Student: The target is a DUF1643 domain-containing protein from Arthrobacter.

Target sequence: MSEIVMSLRDPLRTAVGTVSFRYQLTRQWRQRDDPSLLTVIMLNPSIADALQDDRTVRRCISLADAAGADGLRVVNLFALRSTDPEGLKAVTDAVGPENDDYILDATRTSTTMVAAWGAHAFARARAQQVFEVLHREGVNLQCWGTTKDGHPRHPLYVHSSTPLVSWSPPAA

Starting minibinder: SDDDEEDDKAAKLFDKKAGKGYKLVKKYFGDVDSNSTNILIIRLGYNYADVNEGKDLKDVFKEWYKELKKKLKKMKKEAEQ

Backbone model:
Amino acid sequence: MSEIVMSLRDPLRTAVGTVSFRYQLTRQWRQRDDPSLLTVIMLNPSIADALQDDRTVRRCISLADAAGADGLRVVNLFALRSTDPEGLKAVTDAVGPENDDYILDATRTSTTMVAAWGAHAFARARAQQVFEVLHREGVNLQCWGTTKDGHPRHPLYVHSSTPLVSWSPPAA
Amino acid sequence: SDDDEEDDKAAKLFDKKAGKGYKLVKKYFGDVDSNSTNILIIRLGYNYADVNEGKDLKDVFKEWYKELKKKLKKMKKEAEQ
Repeated sequence: MSEIVMSLRDPLRTAVGTVSFRYQLTRQWRQRDDPSLLTVIMLNPSIADALQDDRTVRRCISLADAAGADGLRVVNLFALRSTDPEGLKAVTDAVGPENDDYILDATRTSTTMVAAWGAHAFARARAQQVFEVLHREGVNLQCWGTTKDGHPRHPLYVHSSTPLVSWSPPAA
Repeated sequence: SDDDEEDDKAAKLFDKKAGKGYKLVKKYFGDVDSNSTNILIIRLGYNYADVNEGKDLKDVFKEWYKELKKKLKKMKKEAEQ
């Protein structure tokens, strides 16, 4: 078991999931009574977890801060964790059984919902499914720009000064 | 703009390499879920980019694919012994 880690400078740092899935990651850098949270919906979890940031999460924090948010929430189209190709034989469900619940919960606790899952063809049906669920709930998505074909850019392809714009999926 | 074009080129290169990686993984592992396999391959690429901060993403994804391919070929050779 790890010692208590130096999260005292970041008053709220969480990650929720199982060994196989990371459903939600939260970072809050401004303490307010009613913090403005920005949720990013990405393709899948990176290496970041409760106590560890990575390049992608640091980029999201910078982009969210520039947009005026007090904190960041990360959810994913697919919640599956994996870092090793040898684990591929065991994988039968990449979305994760609780993932849709965490995506919907983010709509109730965030002021801004941002799509940032890239243009990967294999994810297109899942992305459409998530969009339709959110659209039925009256949730308007934004993005930090789109690829040539209209898909929302992954944060690693976005400059820190990029503003948020409204986003809807390209015509099928 | 030129910045958007470079980002688009890096993203397209990554998708192409991920697709080739998926075919190699499927060849060695057989019947795995295609979405899960593609997600793992793409996660390996983004994890590689996350640990190579400050480097050009296009170069990062080219090197990532070289390392993935090398590992898969080694695994195949070892299985054939």

Tutor: Every structure and binding outcome here is a computer prediction rather than a measurement.

Student: What happens with F29M in the binder's first helix and N38H in its second?

Tutor: The pair is predicted to be neutral, so the starting design remains the template, the best sequence so far and the basis for the next variant. A ring becomes a flexible hydrophobic chain, and an amide becomes an imidazole. Neither design can be placed reliably on the target, so there are no contacts to compare.

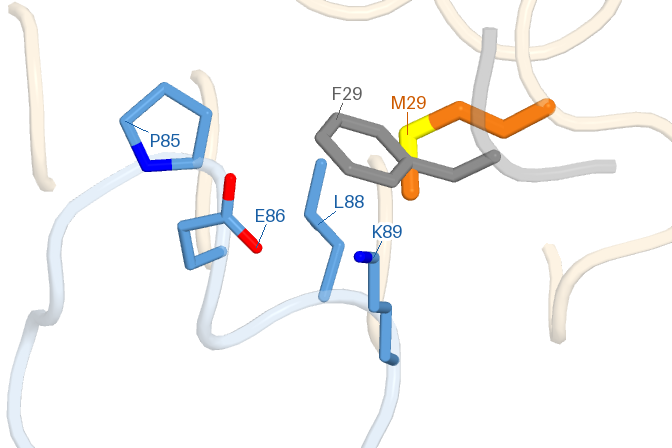
F29M with target Pro85, Glu86, Leu88 and Lys89; close-ups show the old side chain in gray, the new one in orange and target residues in blue. The close-ups each come from a single predicted structure, whose polar contacts are dashed; the text follows the consensus of the predictions, so the two can differ.

Student: What about E53Y, in the loop after the second helix?

Tutor: It is predicted to impair binding. Tyrosine trades a negative charge for aromatic bulk, but the binder's position is too uncertain to say why that matters.

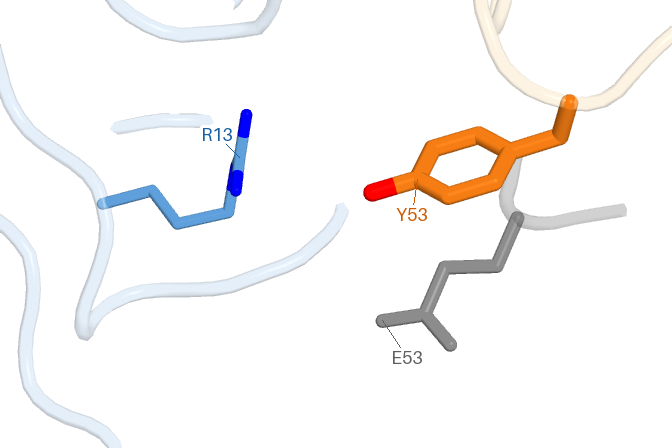
E53Y with target Arg13, the template overlaid on the variant.

Student: And A10M in the first helix, with I42N in the second?

Tutor: The modelled interaction gets weaker. One position gains hydrophobic bulk while the other turns polar. With no dependable complex, neither substitution can be singled out.

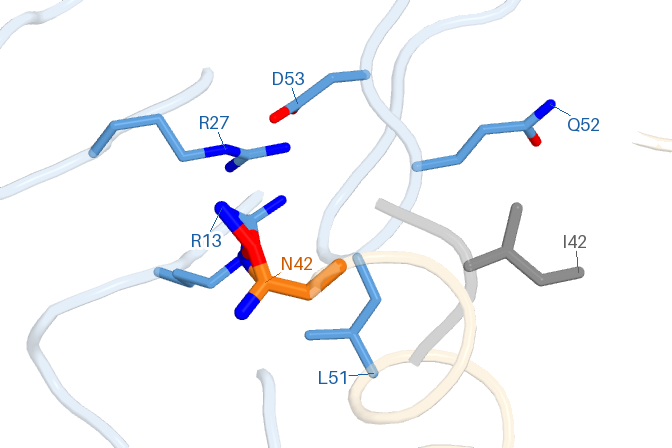
I42N with target Arg13, Arg27, Leu51, Gln52 and Asp53, the template overlaid on the variant.

Student: How does F29D fare alongside I39L in the second helix?

Tutor: That combination is computed to be unfavorable. Aspartate puts a charge in place of a ring, and leucine shifts the branch point of a hydrophobic chain. The docking remains unresolved and offers no explanation.

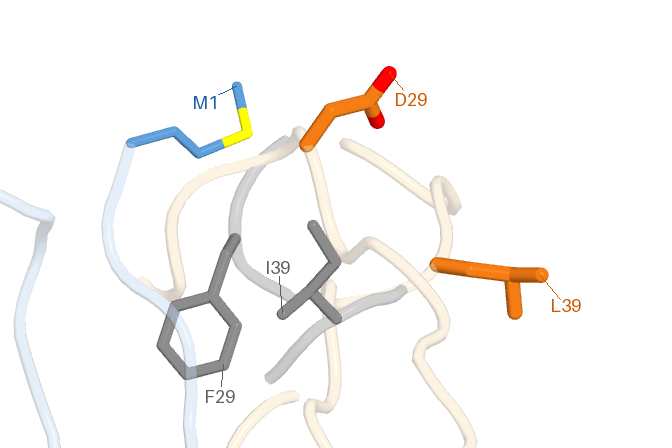
I39L and F29D with target Met1, the template overlaid on the variant.

Student: Suppose F29Y is paired with Y46F in the second helix?

Tutor: This is predicted to be deleterious. One ring gains a hydroxyl and another loses one, changing which can form hydrogen bonds, but their partners on the target cannot be identified.

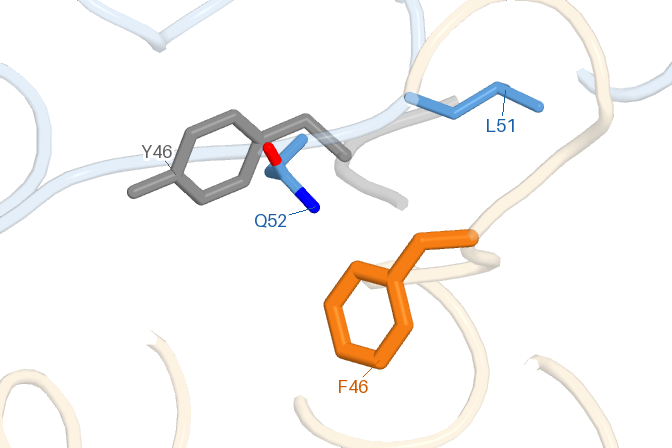
Y46F with target Leu51 and Gln52, the template overlaid on the variant.

Student: What does N38V do alone?

Tutor: It weakens the modelled interaction. A polar amide gives way to a small, branched hydrophobic group, again without trustworthy contacts to interpret.

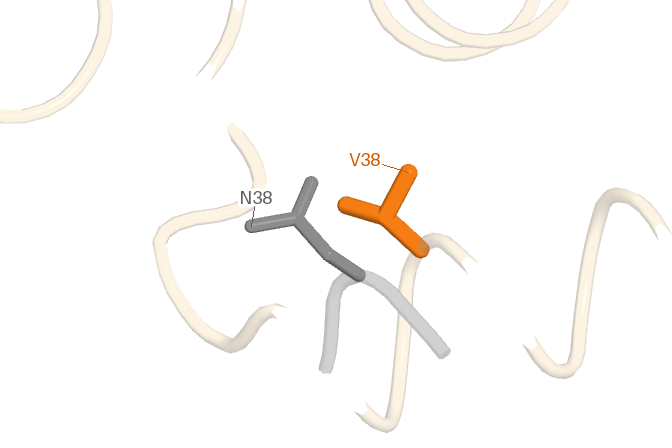
N38V, the template overlaid on the variant, with no target residue near enough to draw.

Student: And N35P with N38I, both in the second helix?

Tutor: Together they are predicted to impair binding. Proline restricts the backbone, and isoleucine, like valine, branches close to it. Either could affect the helix, though that is only a guess from general chemistry.

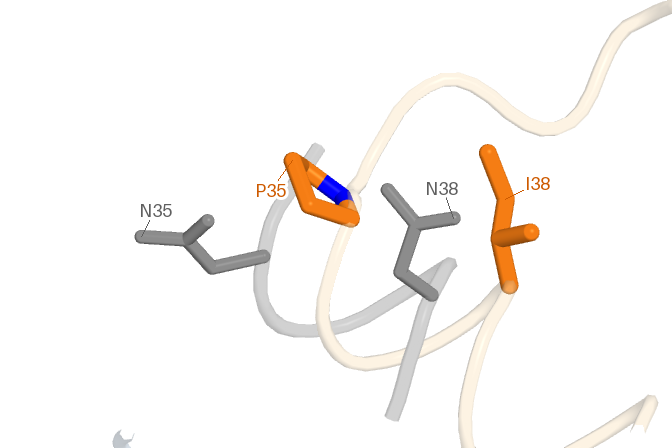
N35P and N38I, the template overlaid on the variant, with no target residue in drawing range.

Student: What about I39E with I42S?

Tutor: The variant is computed to be unfavorable, so the starting design is still the template. Hydrophobic residues about a helical turn apart become charged and polar. This may remove a useful nonpolar patch, but the placement is too doubtful to confirm it.

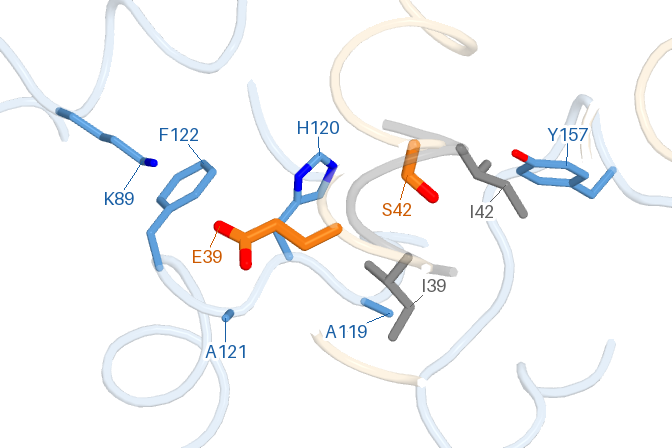
I39E and I42S with target Lys89, His120, Phe122 and Tyr157, the template overlaid on the variant.

Student: How does V51K, at the end of the second helix, compare?

Tutor: It is predicted to improve binding greatly, and this variant becomes the template. The binder now takes up a well-defined position on the target. Yet its Lys51 has no consistent partner there, so direct contacts do not explain the gain. Lysine suits helices and solvent exposure better than valine does, so it may help indirectly, through the binder's own shape.

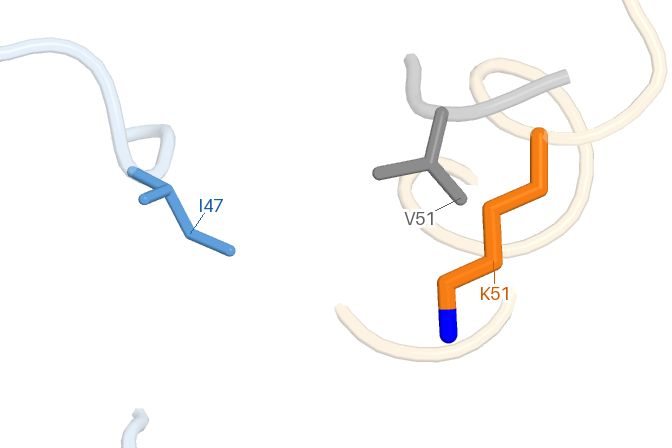
V51K with target Ile47.

Student: With Lys51 in place, what do D8T in the first helix and D50Q in the second do?

Tutor: They are predicted to be neutral and are not kept. Binder Asp8 forms a salt bridge with target Arg153, which threonine only grazes, and binder Asp4 loses its bridge to that arginine too. Meanwhile, binder Asp50 lies near the similarly negative target Asp54. Glutamine removes that repulsion, rests against Asp54 and hydrogen-bonds to the backbone of target Arg55. The gains and losses may cancel.

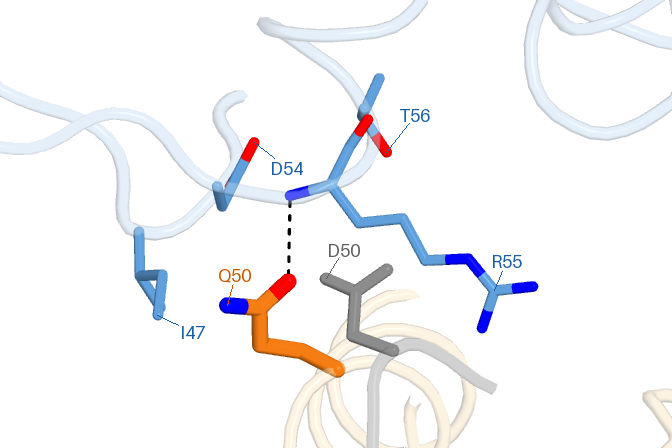
D50Q with target Ile47, Asp54, Arg55 and Thr56.

Student: What about D7N and K12F, both in the first helix?

Tutor: The modelled interaction gets much weaker, and the binder can no longer be placed reliably. In the template, binder Asp7 lies against target Tyr157, while binder Lys12 has no lasting contact with the target. Removing these charges and adding a possibly exposed ring might disturb the helix, but the contacts do not reveal which substitution is responsible.

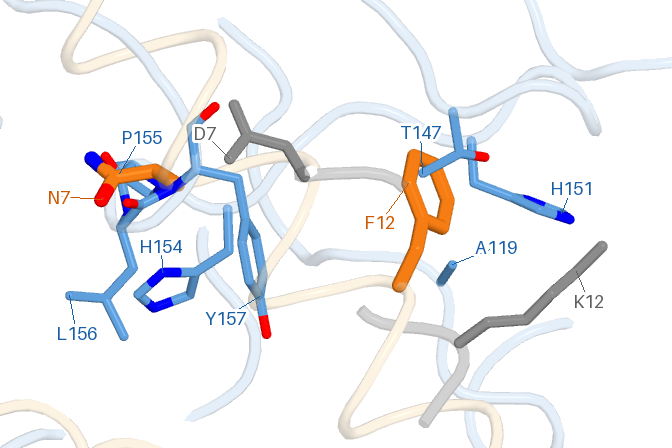
D7N and K12F overlaid on the template's pose, with target residues including Thr147, His154, Leu156 and Tyr157.

Student: And N38Q with R43Q, in the second helix?

Tutor: Predicted binding is about unchanged, and the template stays. Either amide at binder position 38 rests on target Phe122. Binder Arg43 hydrogen-bonds to target Asn44 and the Pro45 backbone, whereas glutamine bonds to the backbone of target Pro45, Leu80 and Ser82. One polar network seems to stand in for another, suggesting that this site does not require a positive charge.

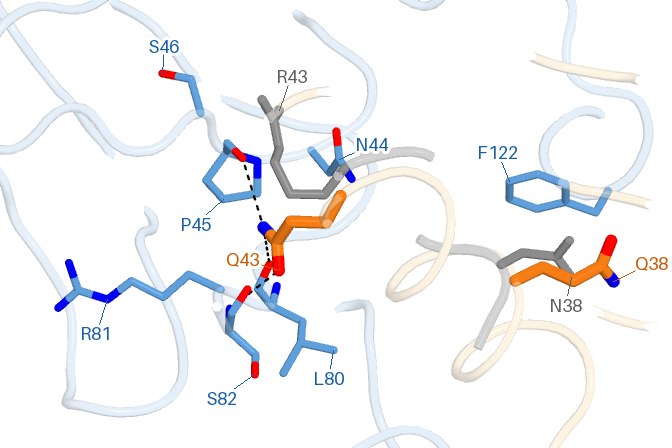
R43Q and N38Q with target Asn44, Pro45, Leu80, Ser82 and Phe122.

Student: What does A49R do, late in the second helix?

Tutor: It is predicted to be strongly deleterious. Binder Ala49 hydrogen-bonds through its backbone to target Arg55, and with arginine there the complex loses its defined arrangement. A long, positive side chain plausibly crowds this close approach or repels Arg55. Even a residue that interacts through its backbone can have demanding side-chain requirements.

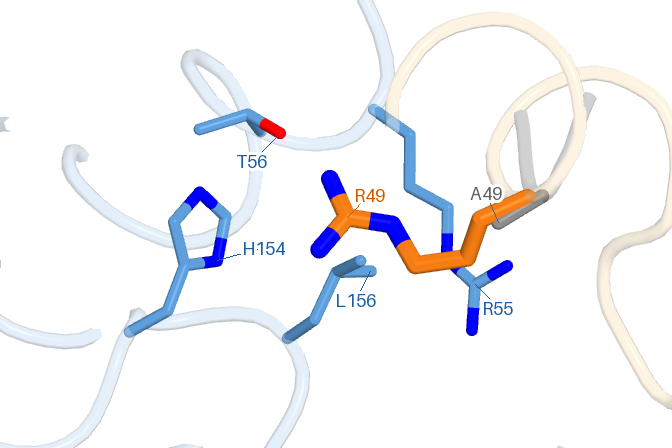
A49R overlaid on the template's pose, with target Arg55, Thr56, His154 and Leu156.

Student: How about D7F together with R43I?

Tutor: The pair is predicted to be beneficial, and both join Lys51 in the template. Where binder Asp7 touches only target Tyr157, phenylalanine spreads across Tyr157, Val158 and His159. Binder Ile43 gives up the arginine's hydrogen bonds and nestles against target Asn44 and Ser82. Elsewhere, binder Leu40 and Ile41 gain contact with target Gly87 and Leu88, respectively, while binder Asp4 loses its salt bridge to target Arg153. Broader packing may outweigh the lost polar bonds, though neither substitution can be credited alone.

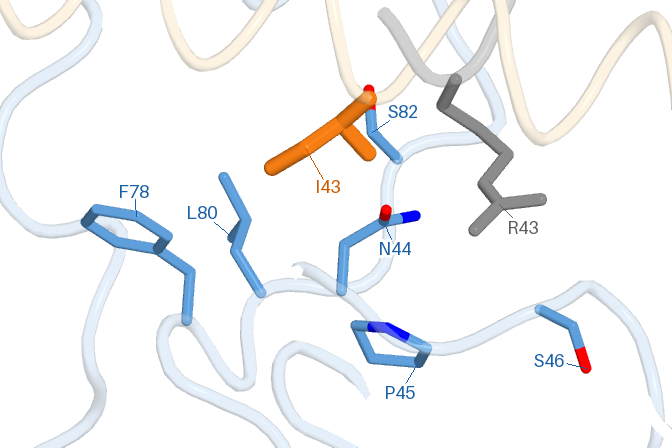
R43I with target Asn44, Pro45, Ser46, Phe78, Leu80 and Ser82.

Student: What follows from F29S with L44A in the second helix?

Tutor: The computed effect is neutral, so neither is carried forward. Serine loses the contact between binder Phe29 and target Lys89. Binder Leu44 covers the target from Ser82 to Pro85, plus Leu88, while alanine just brushes Ser82. New contacts, from binder Asn47 to target Ser82 and binder Leu57 to target Arg55, may compensate, but it is unclear why so much packing is dispensable.

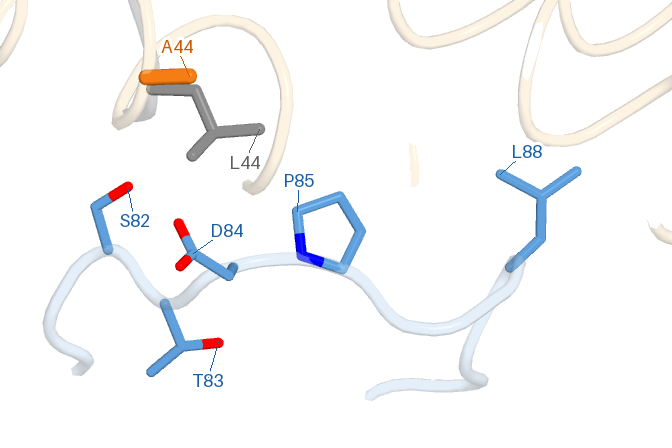
L44A with target Ser82, Thr83, Asp84, Pro85 and Leu88.

Student: And F14H in the first helix, with Y46G?

Tutor: These are predicted to impair binding severely, leaving no dependable docking. In the template, binder Phe14 leans on target His120. Binder Tyr46 sits among target Leu43, His120, His154, Leu156 and Tyr157, hydrogen-bonding to His120 and Tyr157. Glycine would empty that site and could loosen the helix, making it the likelier cause, although this variant does not separate the substitutions.

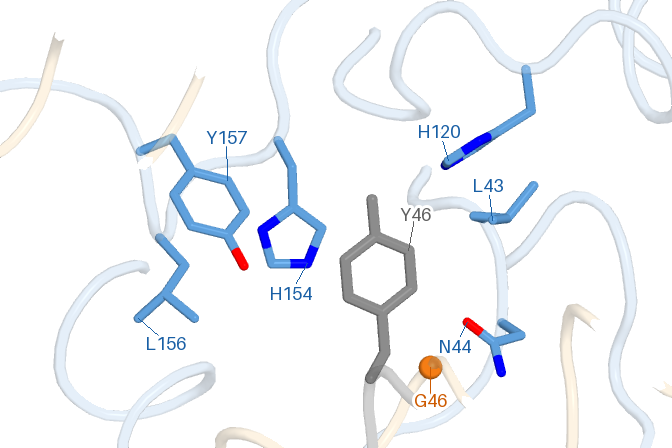
Y46G with target Leu43, Asn44, His120, His154, Leu156 and Tyr157.

Student: What about A11E in the first helix, with I42Y?

Tutor: The modelled interaction gets stronger, and both substitutions are kept. Binder Glu11 retains alanine's contact with target Tyr157 and adds a salt bridge to target Arg153. Binder Tyr42 touches target His120, as isoleucine does, but also reaches target Phe122. Binder Phe14 and Asp15 lose their contacts with His120. The complementary charge and the added aromatic packing could each contribute to the net gain.

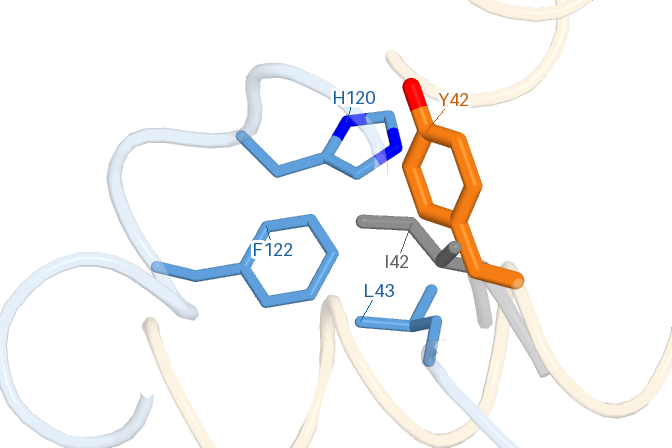
I42Y with target Leu43, His120 and Phe122.

Student: Which design comes out best overall?

Tutor: That last variant, carrying D7F, A11E, I42Y, R43I and V51K. It is predicted to bind far better than the starting design, with a confidently modelled interface.

Final sequence: SDDDEEFDKAEKLFDKKAGKGYKLVKKYFGDVDSNSTNILIYILGYNYADKNEGKDLKDVFKEWYKELKKKLKKMKKEAEQ

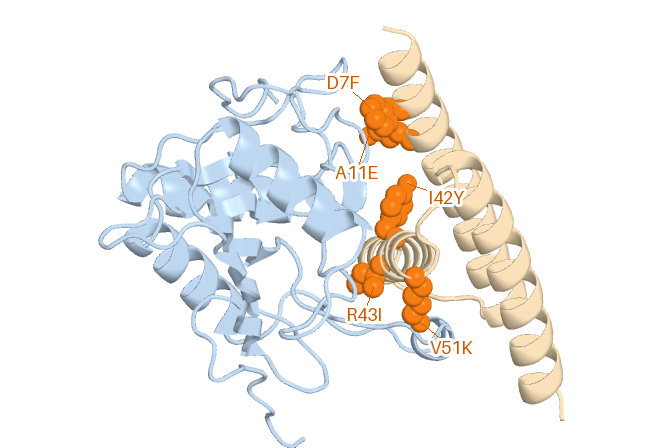
The final complex, with the target in pale blue, the binder in pale orange and side chains that differ from the start as orange spheres.

Student: So what does this target want from a binder?

Tutor: The predictions favor a second helix that presents hydrophobic and aromatic side chains. Binder Ile39 meets target Leu43, Phe78, Ala94 and Phe122, binder Tyr42 spans target His120 and Phe122, and binder Tyr46 fits against target His154, Leu156 and Tyr157. Isoleucine suits binder position 43, between target Asn44, Leu80 and Ser82, although polar residues are accommodated too.

On the first helix, they favor an aromatic ring at position 7 against target Tyr157 to His159, and acidic residues at 8 and 11 facing target Arg153. Most of these preferences rest on paired substitutions, so individual contributions are inferred. The clearest single results favor lysine over valine at binder position 51 and alanine over arginine at 49, beside target Arg55.

Binder positions 29 and 44 appear to tolerate smaller side chains. The predictions argue against a bulky positive residue at 49, against replacing binder Phe14 and Tyr46 with histidine and glycine, and against combining D7N with K12F. With less structural support, they also discourage exchanging the hydrophobic bulk at 39 and 42 for charged or small polar groups.